Scientist: The target is an LSM domain-containing protein from Clostridia, with this sequence: MINIWKYADAENIRIVSTSGNIYTGNVLSIDDAEEMDNAKEDEINIETSDGKVICLKPSEIQNIEQLQ

The starting minibinder has this sequence: GKETEVGDPEKAEEILKKIKKRIEILEKEEKELDGKEKSILIRARIIYALLSEAKDPNSLKVLSKFGLKILKEIRKIVN

Computed backbone of the complex, before any changes:
């Protein structure tokens, strides 16, 4: 399982989703599932270069890397 | 599973619940917060109120993005 918390303050990251999509952008936040009893997984929130915000769970991430 | 785009009402509701819970945590320690941290709490309350009232898709998207940013700031306080 991907460790999204490694990237909590990262800029310029690339994520490949399990659905095959590729996202490049900056991490806005990580949501901790333990703070919400109904949540099953943490979520990482990415602001992409086109201004969209995409939310991914570790189970939806195939690969994540910081580009520098 | 499949990733979600921020801006729909269901995601906004989720963000509201997270902000409310974080506000409650900070309020328990409010007298222990410094000025910068109190400013974050004030902004969180404002964003919560505005997002709670938002109905149009553009407001939902913009305010949800602000909501995610304030959640990151709050984590710096409680981490």
């Amino acid at each position: 399982m991907i460790n999204i918390w490694k990237y909590a303050d990262a800029e310029n990251i690339r994520i490949v989703s399990t659905s095959g999509n590729i996202y490049t952008g900056n991490v806005l936040s990580i949501d901790d599932a333990e703070e919400m009893d109904n949540a099953k997984e943490d979520e990482i929130n990415i602001e992409t270069s086109d201004g969209k915000v995409i939310c991914l769970k570790p189970s939806e991430i195939q690969n994540i890397e910081q580009l520098q | 599973g499949k990733e979600t785009e921020v801006g729909d009402p269901e995601k906004a509701e989720e963000i509201l619940k997270k902000i409310k819970k974080r506000i409650e945590i900070l309020e328990k320690e409010e007298k222990e917060l410094d000025g910068k941290e109190k400013s974050i709490l004030i902004r969180a309350r404002i964003i919560y109120a505005l997002l709670s009232e938002a109905k149009d898709p553009n407001s939902l998207k913009v305010l949800s993005k602000f909501g995610l940013k304030i959640l990151k700031e709050i984590r710096k306080i409680v981490n």

Colleague: Every structure and every effect on binding here is a computed prediction, not a measurement.

Scientist: What does E14K, in the binder's first helix, do?

Colleague: It is predicted to boost binding greatly, and this candidate becomes the incumbent. The old glutamate sits near the target's E43, like charge against like. The lysine instead rests against the target's M36, and the pose shifts. The binder's K11 gains a salt bridge to the target's D31 and a hydrogen bond to its N45, while the binder's K18 and K65 lose their salt bridges to E43 and E47. Relieving repulsion at an acidic surface probably explains the gain.

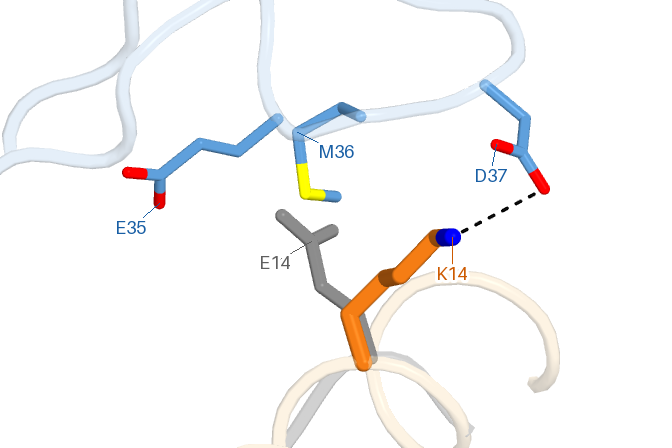
E14K near the target's E35, M36 and D37, with the old binder laid onto the new pose, the old side chain gray, the new one orange and target residues blue. Dashes in these pictures mark polar contacts in a single prediction; the text counts only contacts that most of the models share.

Scientist: And L68F, in the binder's third helix?

Colleague: That change is predicted to destabilize the complex severely. Leucine lies against the target's N45, but with phenylalanine the binder has no reliable placement. The rigid ring may be too bulky for the space, though there are no trustworthy new contacts to confirm it.

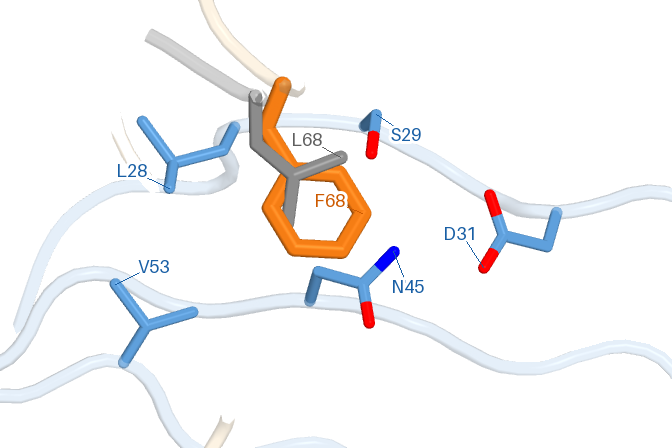
L68F beside the target's L28, S29, D31, N45 and V53.

Scientist: What about E3P, in the binder's N-terminal loop?

Colleague: It is predicted to diminish binding. The glutamate hydrogen-bonds to the target's S17, N21 and Y23 and lies against Y23, I54 and L56. Proline still touches Y23 and L56, but its side chain cannot form hydrogen bonds, and both it and the binder's E5 lose touch with I54. The missing polar contacts are a likely cost.

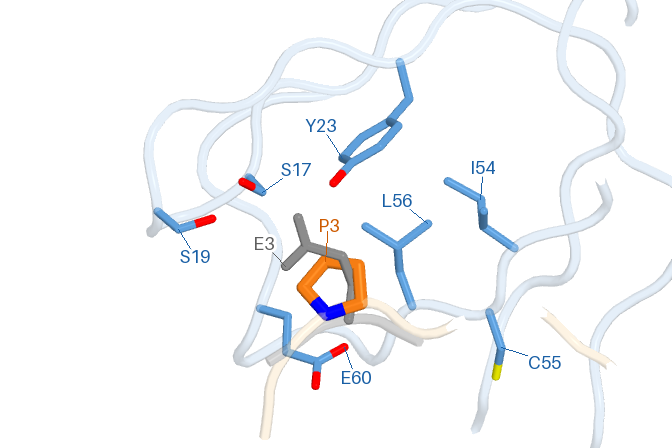
E3P among the target's S17, S19, Y23, I54 and L56.

Scientist: How does E3D fare at the same position?

Colleague: Aspartate is also predicted to diminish binding. It keeps the hydrogen bonds and adds one to the target's S19, yet, being a carbon shorter, it no longer touches I54. This suggests that glutamate's length matters as well as its carboxylate.

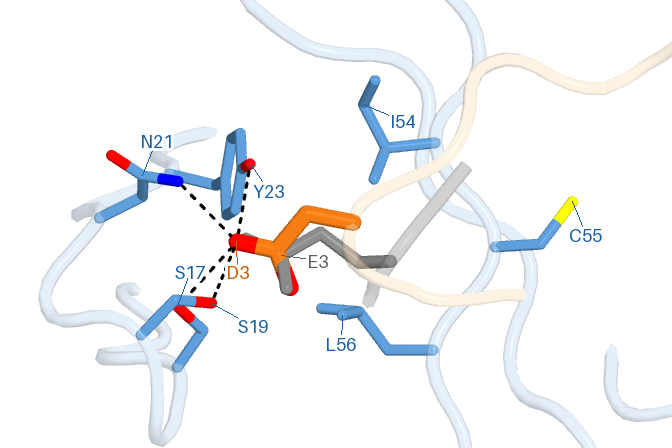
E3D among the target's S17, S19, N21, Y23, I54 and L56.

Scientist: And E3Y?

Colleague: Tyrosine is predicted to destabilize the complex greatly, leaving it without a dependable arrangement. A large ring with a hydroxyl probably cannot fit where the carboxylate meets the target's S17, N21 and Y23. The incumbent keeps E3.

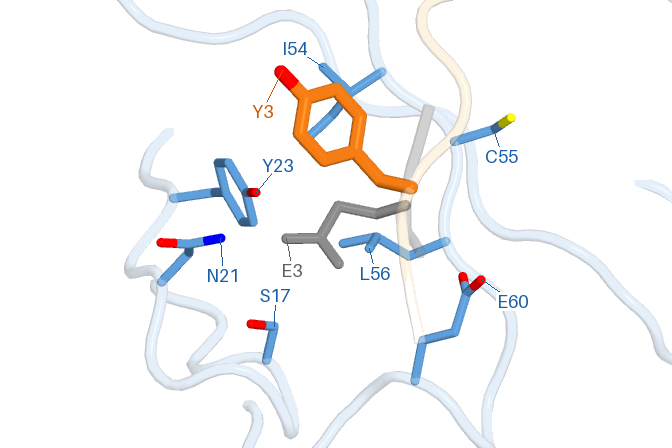
E3Y near the target's S17, N21, Y23, I54 and L56.

Scientist: What comes of K72R, in the third helix?

Colleague: The change is predicted to diminish binding. Like lysine, arginine hydrogen-bonds to the backbone of the target's V27 and leans on L28. Nearby, the binder's R75 trades its hydrogen bond to the target's L28 backbone for a salt bridge with D9. That may be a poor exchange, but the contacts at position 72 itself do not explain the result.

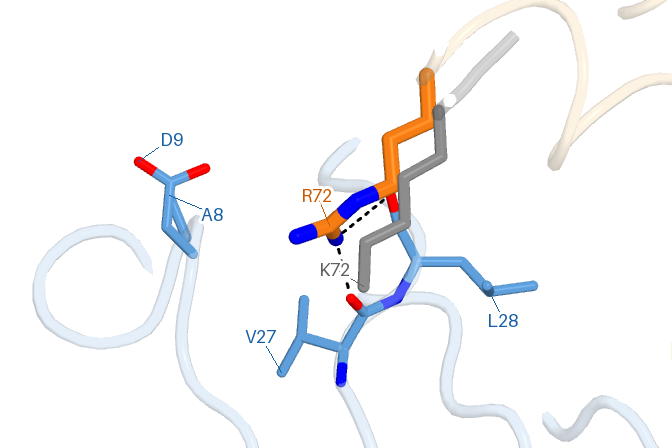
K72R beside the target's A8, D9, V27 and L28.

Scientist: Back in the first helix, what does K14W do?

Colleague: It is predicted to destabilize the complex. Where lysine touches the target's M36, tryptophan spreads over D31, E35 and M36 and hydrogen-bonds to the E35 backbone. But the positive charge is gone, the binder's K18 loses its salt bridge to D31, and its R75 loses the bond to the L28 backbone. On this acidic patch, broader contact apparently cannot make up for those losses.

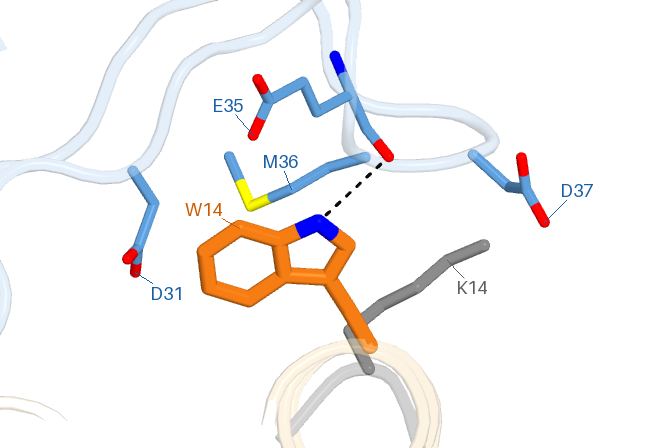
K14W beside the target's D31, E35, M36 and D37.

Scientist: How about L68A?

Colleague: A large drop follows: alanine is predicted to diminish binding sharply, and the binder's position becomes uncertain. A methyl group probably cannot fill the space leucine occupies against the target's N45. Together with the phenylalanine result, this points to a site that needs a side chain of about leucine's size and shape.

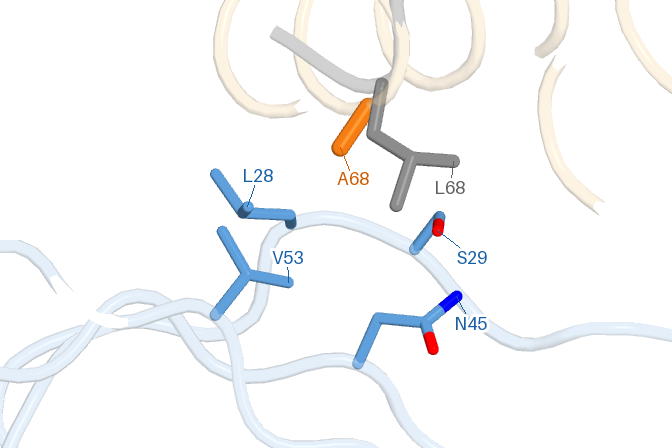
L68A near the target's L28, S29, N45 and V53.

Scientist: What happens with T4R, in the N-terminal loop?

Colleague: This candidate is predicted to stabilize the complex, and it takes over as the incumbent. Threonine contributes a backbone-to-backbone hydrogen bond with the target's C55. Arginine keeps that bond, lays its side chain against C55 and reaches the target's E43 to form a salt bridge. The binder's L68 also gains contact with the target's L28. A long, positive side chain seems to take advantage of an acidic partner that threonine leaves unused.

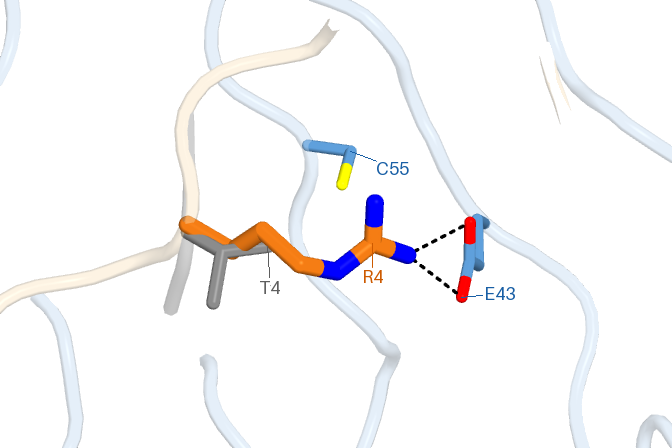
T4R beside the target's E43 and C55.

Scientist: What if K2N, R4E and K14D come together?

Colleague: Together they are predicted to diminish binding drastically, and no credible pose remains. In the incumbent, the binder's K2 only grazes the target's N21 and Y23, R4 pairs with E43, and K14 rests on M36. The candidate removes positive charge and turns acids toward an acidic surface, so repulsion is plausible, but no single change can be blamed.

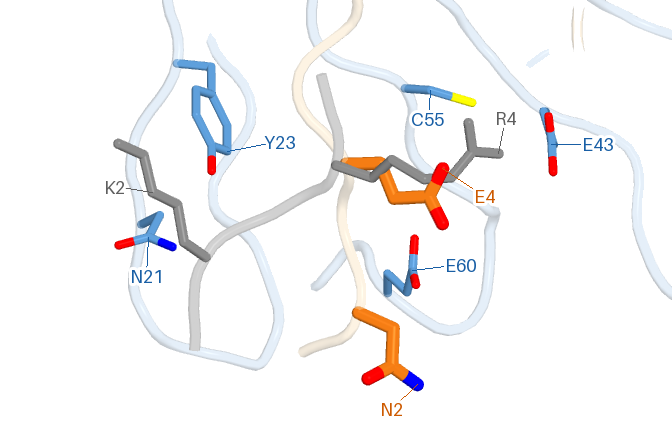
R4E and K2N with the target's N21, Y23, E43, C55 and E60.

Scientist: What about K17Q and I19L in the binder's first helix, along with R43N in its second?

Colleague: The combination is predicted to boost binding, so it is the new incumbent. None of these positions makes lasting contact with the target before or after, and the binder's G1 even loses its backbone hydrogen bonds to the target's S19 and N21. The contacts do not explain the gain. An effect on the binder's own fold is possible, and the changes cannot be credited separately.

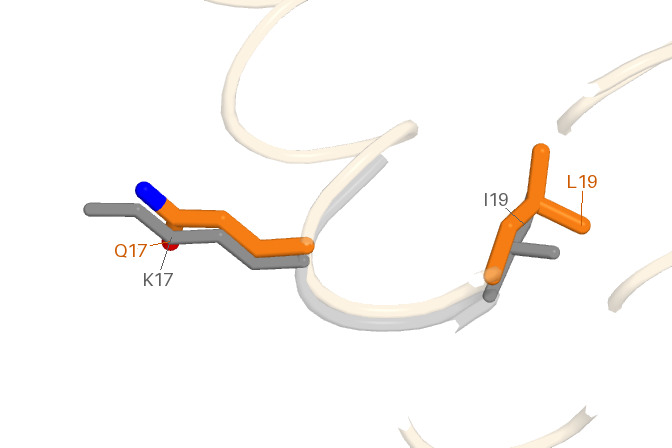
K17Q and I19L, with no target residue close enough to be drawn.

Scientist: And K18M, in the first helix?

Colleague: Methionine is predicted to destabilize the complex greatly. Lysine forms salt bridges with the target's D31 and E35, whereas methionine merely lies against them and M36. Other contacts rearrange: the binder's K14 gains a salt bridge to the target's E43, while its V6 loses contact with C55 and its R75 loses the bond to the L28 backbone. Methionine has similar reach, so the missing charge is the likely cause.

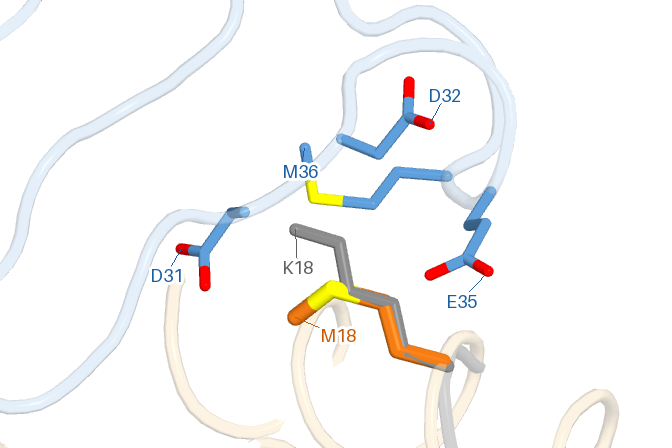
K18M near the target's D31, D32, E35 and M36, with the old binder laid onto the new pose.

Scientist: What does E3P do on the present incumbent?

Colleague: Here too it is predicted to diminish binding. This time proline retains the contacts with the target's Y23, I54 and L56, and the binder's V6 also reaches I54. What disappears is the hydrogen bonding to S17, S19, N21 and Y23. Set beside the aspartate result, this suggests that position 3 needs both the polar bonds and the nonpolar fit.

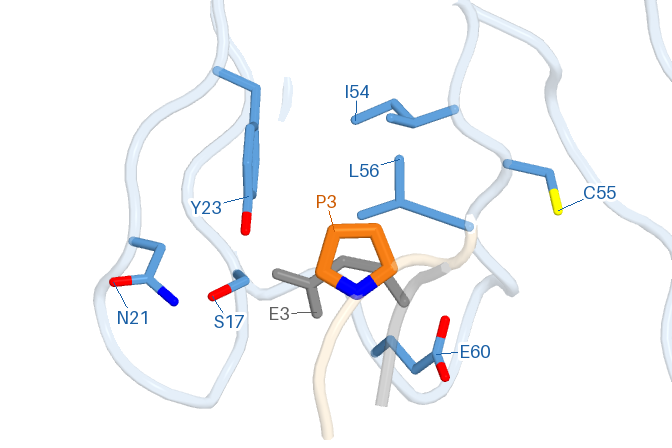
E3P among the target's S17, N21, Y23, I54 and L56.

Scientist: How does K65Y, in the third helix, turn out?

Colleague: The complex is predicted to be destabilized. Lysine hydrogen-bonds to the backbone of the target's G51 and touches V53. Tyrosine keeps V53, adds contact with L28 and E47 and hydrogen-bonds to E47, but gives up the G51 bond. That bond, or a positive charge near the acidic E47, may be worth more than the extra surface covered.

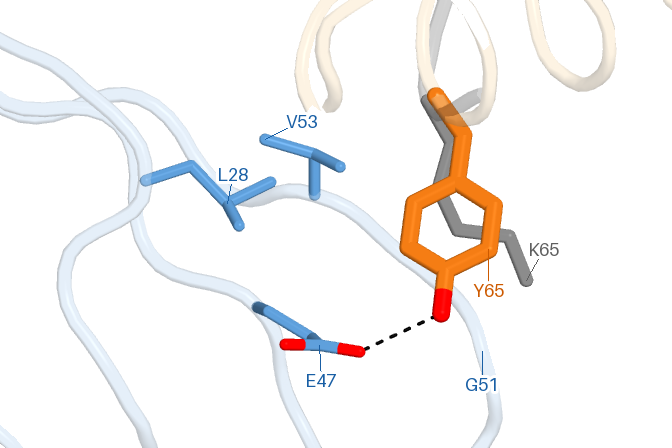
K65Y beside the target's L28, E47, G51 and V53.

Scientist: Suppose E3P, K18M and K65Y are combined?

Colleague: That candidate is predicted to diminish binding greatly. The binder's P3 lacks glutamate's hydrogen bonds, M18 lacks the salt bridges to the target's D31 and E35, and Y65 swaps the G51 bond for one to E47. The pose shifts, and the binder's K69 loses its salt bridge to E47. New contacts from its K14 to the target's E43 and from its Q17 to D37 apparently do not compensate. Each change is unfavorable alone, and combining them brings no rescue.

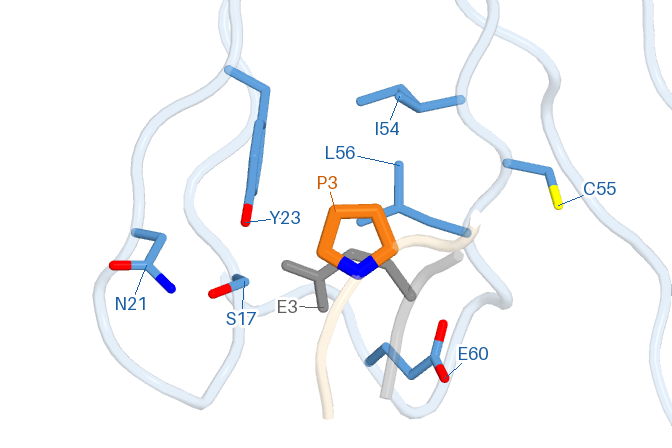
E3P, one of this candidate's changes, among the target's S17, N21, Y23, I54 and L56.

Scientist: And E3P with S64A and K65Y?

Colleague: These are predicted to destabilize the complex severely. Proline again forfeits the hydrogen bonds, and tyrosine bonds to the target's E47 while touching G51 without bonding to its backbone. Position 64, in the third helix, has no persistent target contact as serine or alanine. The binder's G1 regains a bond to the target's S19, evidently to little avail. The costs of E3P and K65Y may add up, but the share of S64A is unknown.

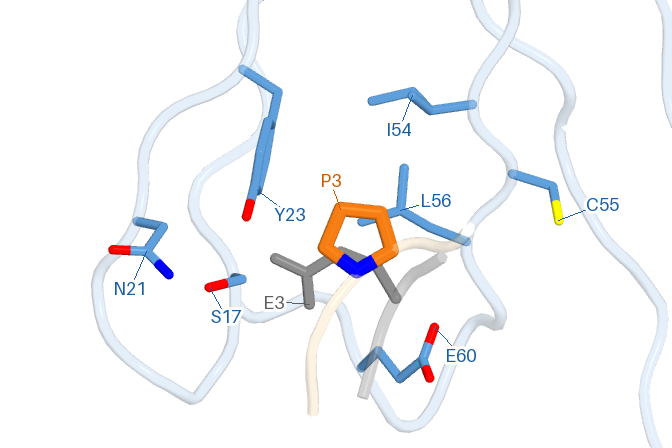
E3P, from the candidate that also carries S64A and K65Y, near the target's S17, N21, Y23, I54 and L56.

Scientist: What does K14P do?

Colleague: It is predicted to diminish binding sharply, with no trustworthy placement for the binder. In the incumbent, lysine hydrogen-bonds to the backbone of the target's E35 and rests against E35 and M36. Proline has neither the reach nor the charge, and it may also distort the first helix.

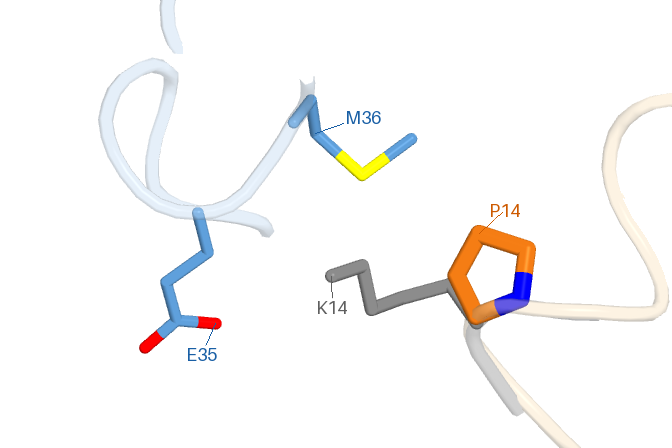
K14P near the target's E35 and M36, with the variant laid onto the earlier design's pose.

Scientist: Which design comes out best overall?

Colleague: The incumbent carrying T4R, E14K, K17Q, I19L and R43N. It is predicted to bind far better than the starting design, and its interface is modelled with confidence. Its sequence is: GKEREVGDPEKAEKILQKLKKRIEILEKEEKELDGKEKSILINARIIYALLSEAKDPNSLKVLSKFGLKILKEIRKIVN

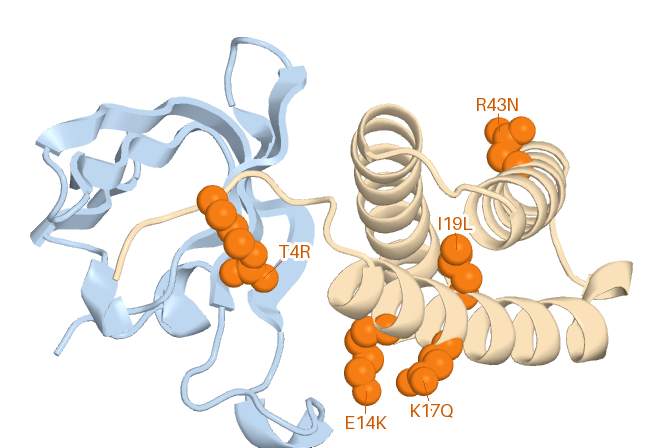
The whole final complex, with the target pale blue, the binder pale orange and the side chains that differ from the start as orange spheres.

Scientist: So what does this target want from a binder?

Colleague: The predictions favor an N-terminal loop whose positions 4 and 6 pair, backbone to backbone, with the target's strand at C55 and V53. At binder position 3 they favor glutamate, which hydrogen-bonds to the target's S17, S19, N21 and Y23 while reaching I54.

They also favor long, positive side chains at binder positions 4, 11, 14 and 18, facing the acidic patch formed by the target's D31, E35 and E43, although position 11 is never varied. In the third helix, the preference is for leucine at 68, against the target's L28 and N45, and lysines at 65 and 72, bonding to the target's backbone at G51 and V27.

The things to avoid, by these predictions, are acids facing the acidic patch, loss of the charge at 18, proline at 3 or 14, a shorter acid at 3, alanine at 68 and arginine at 72. Aromatic rings at 3, 14, 65 and 68 are all disfavored, even where they touch more of the target.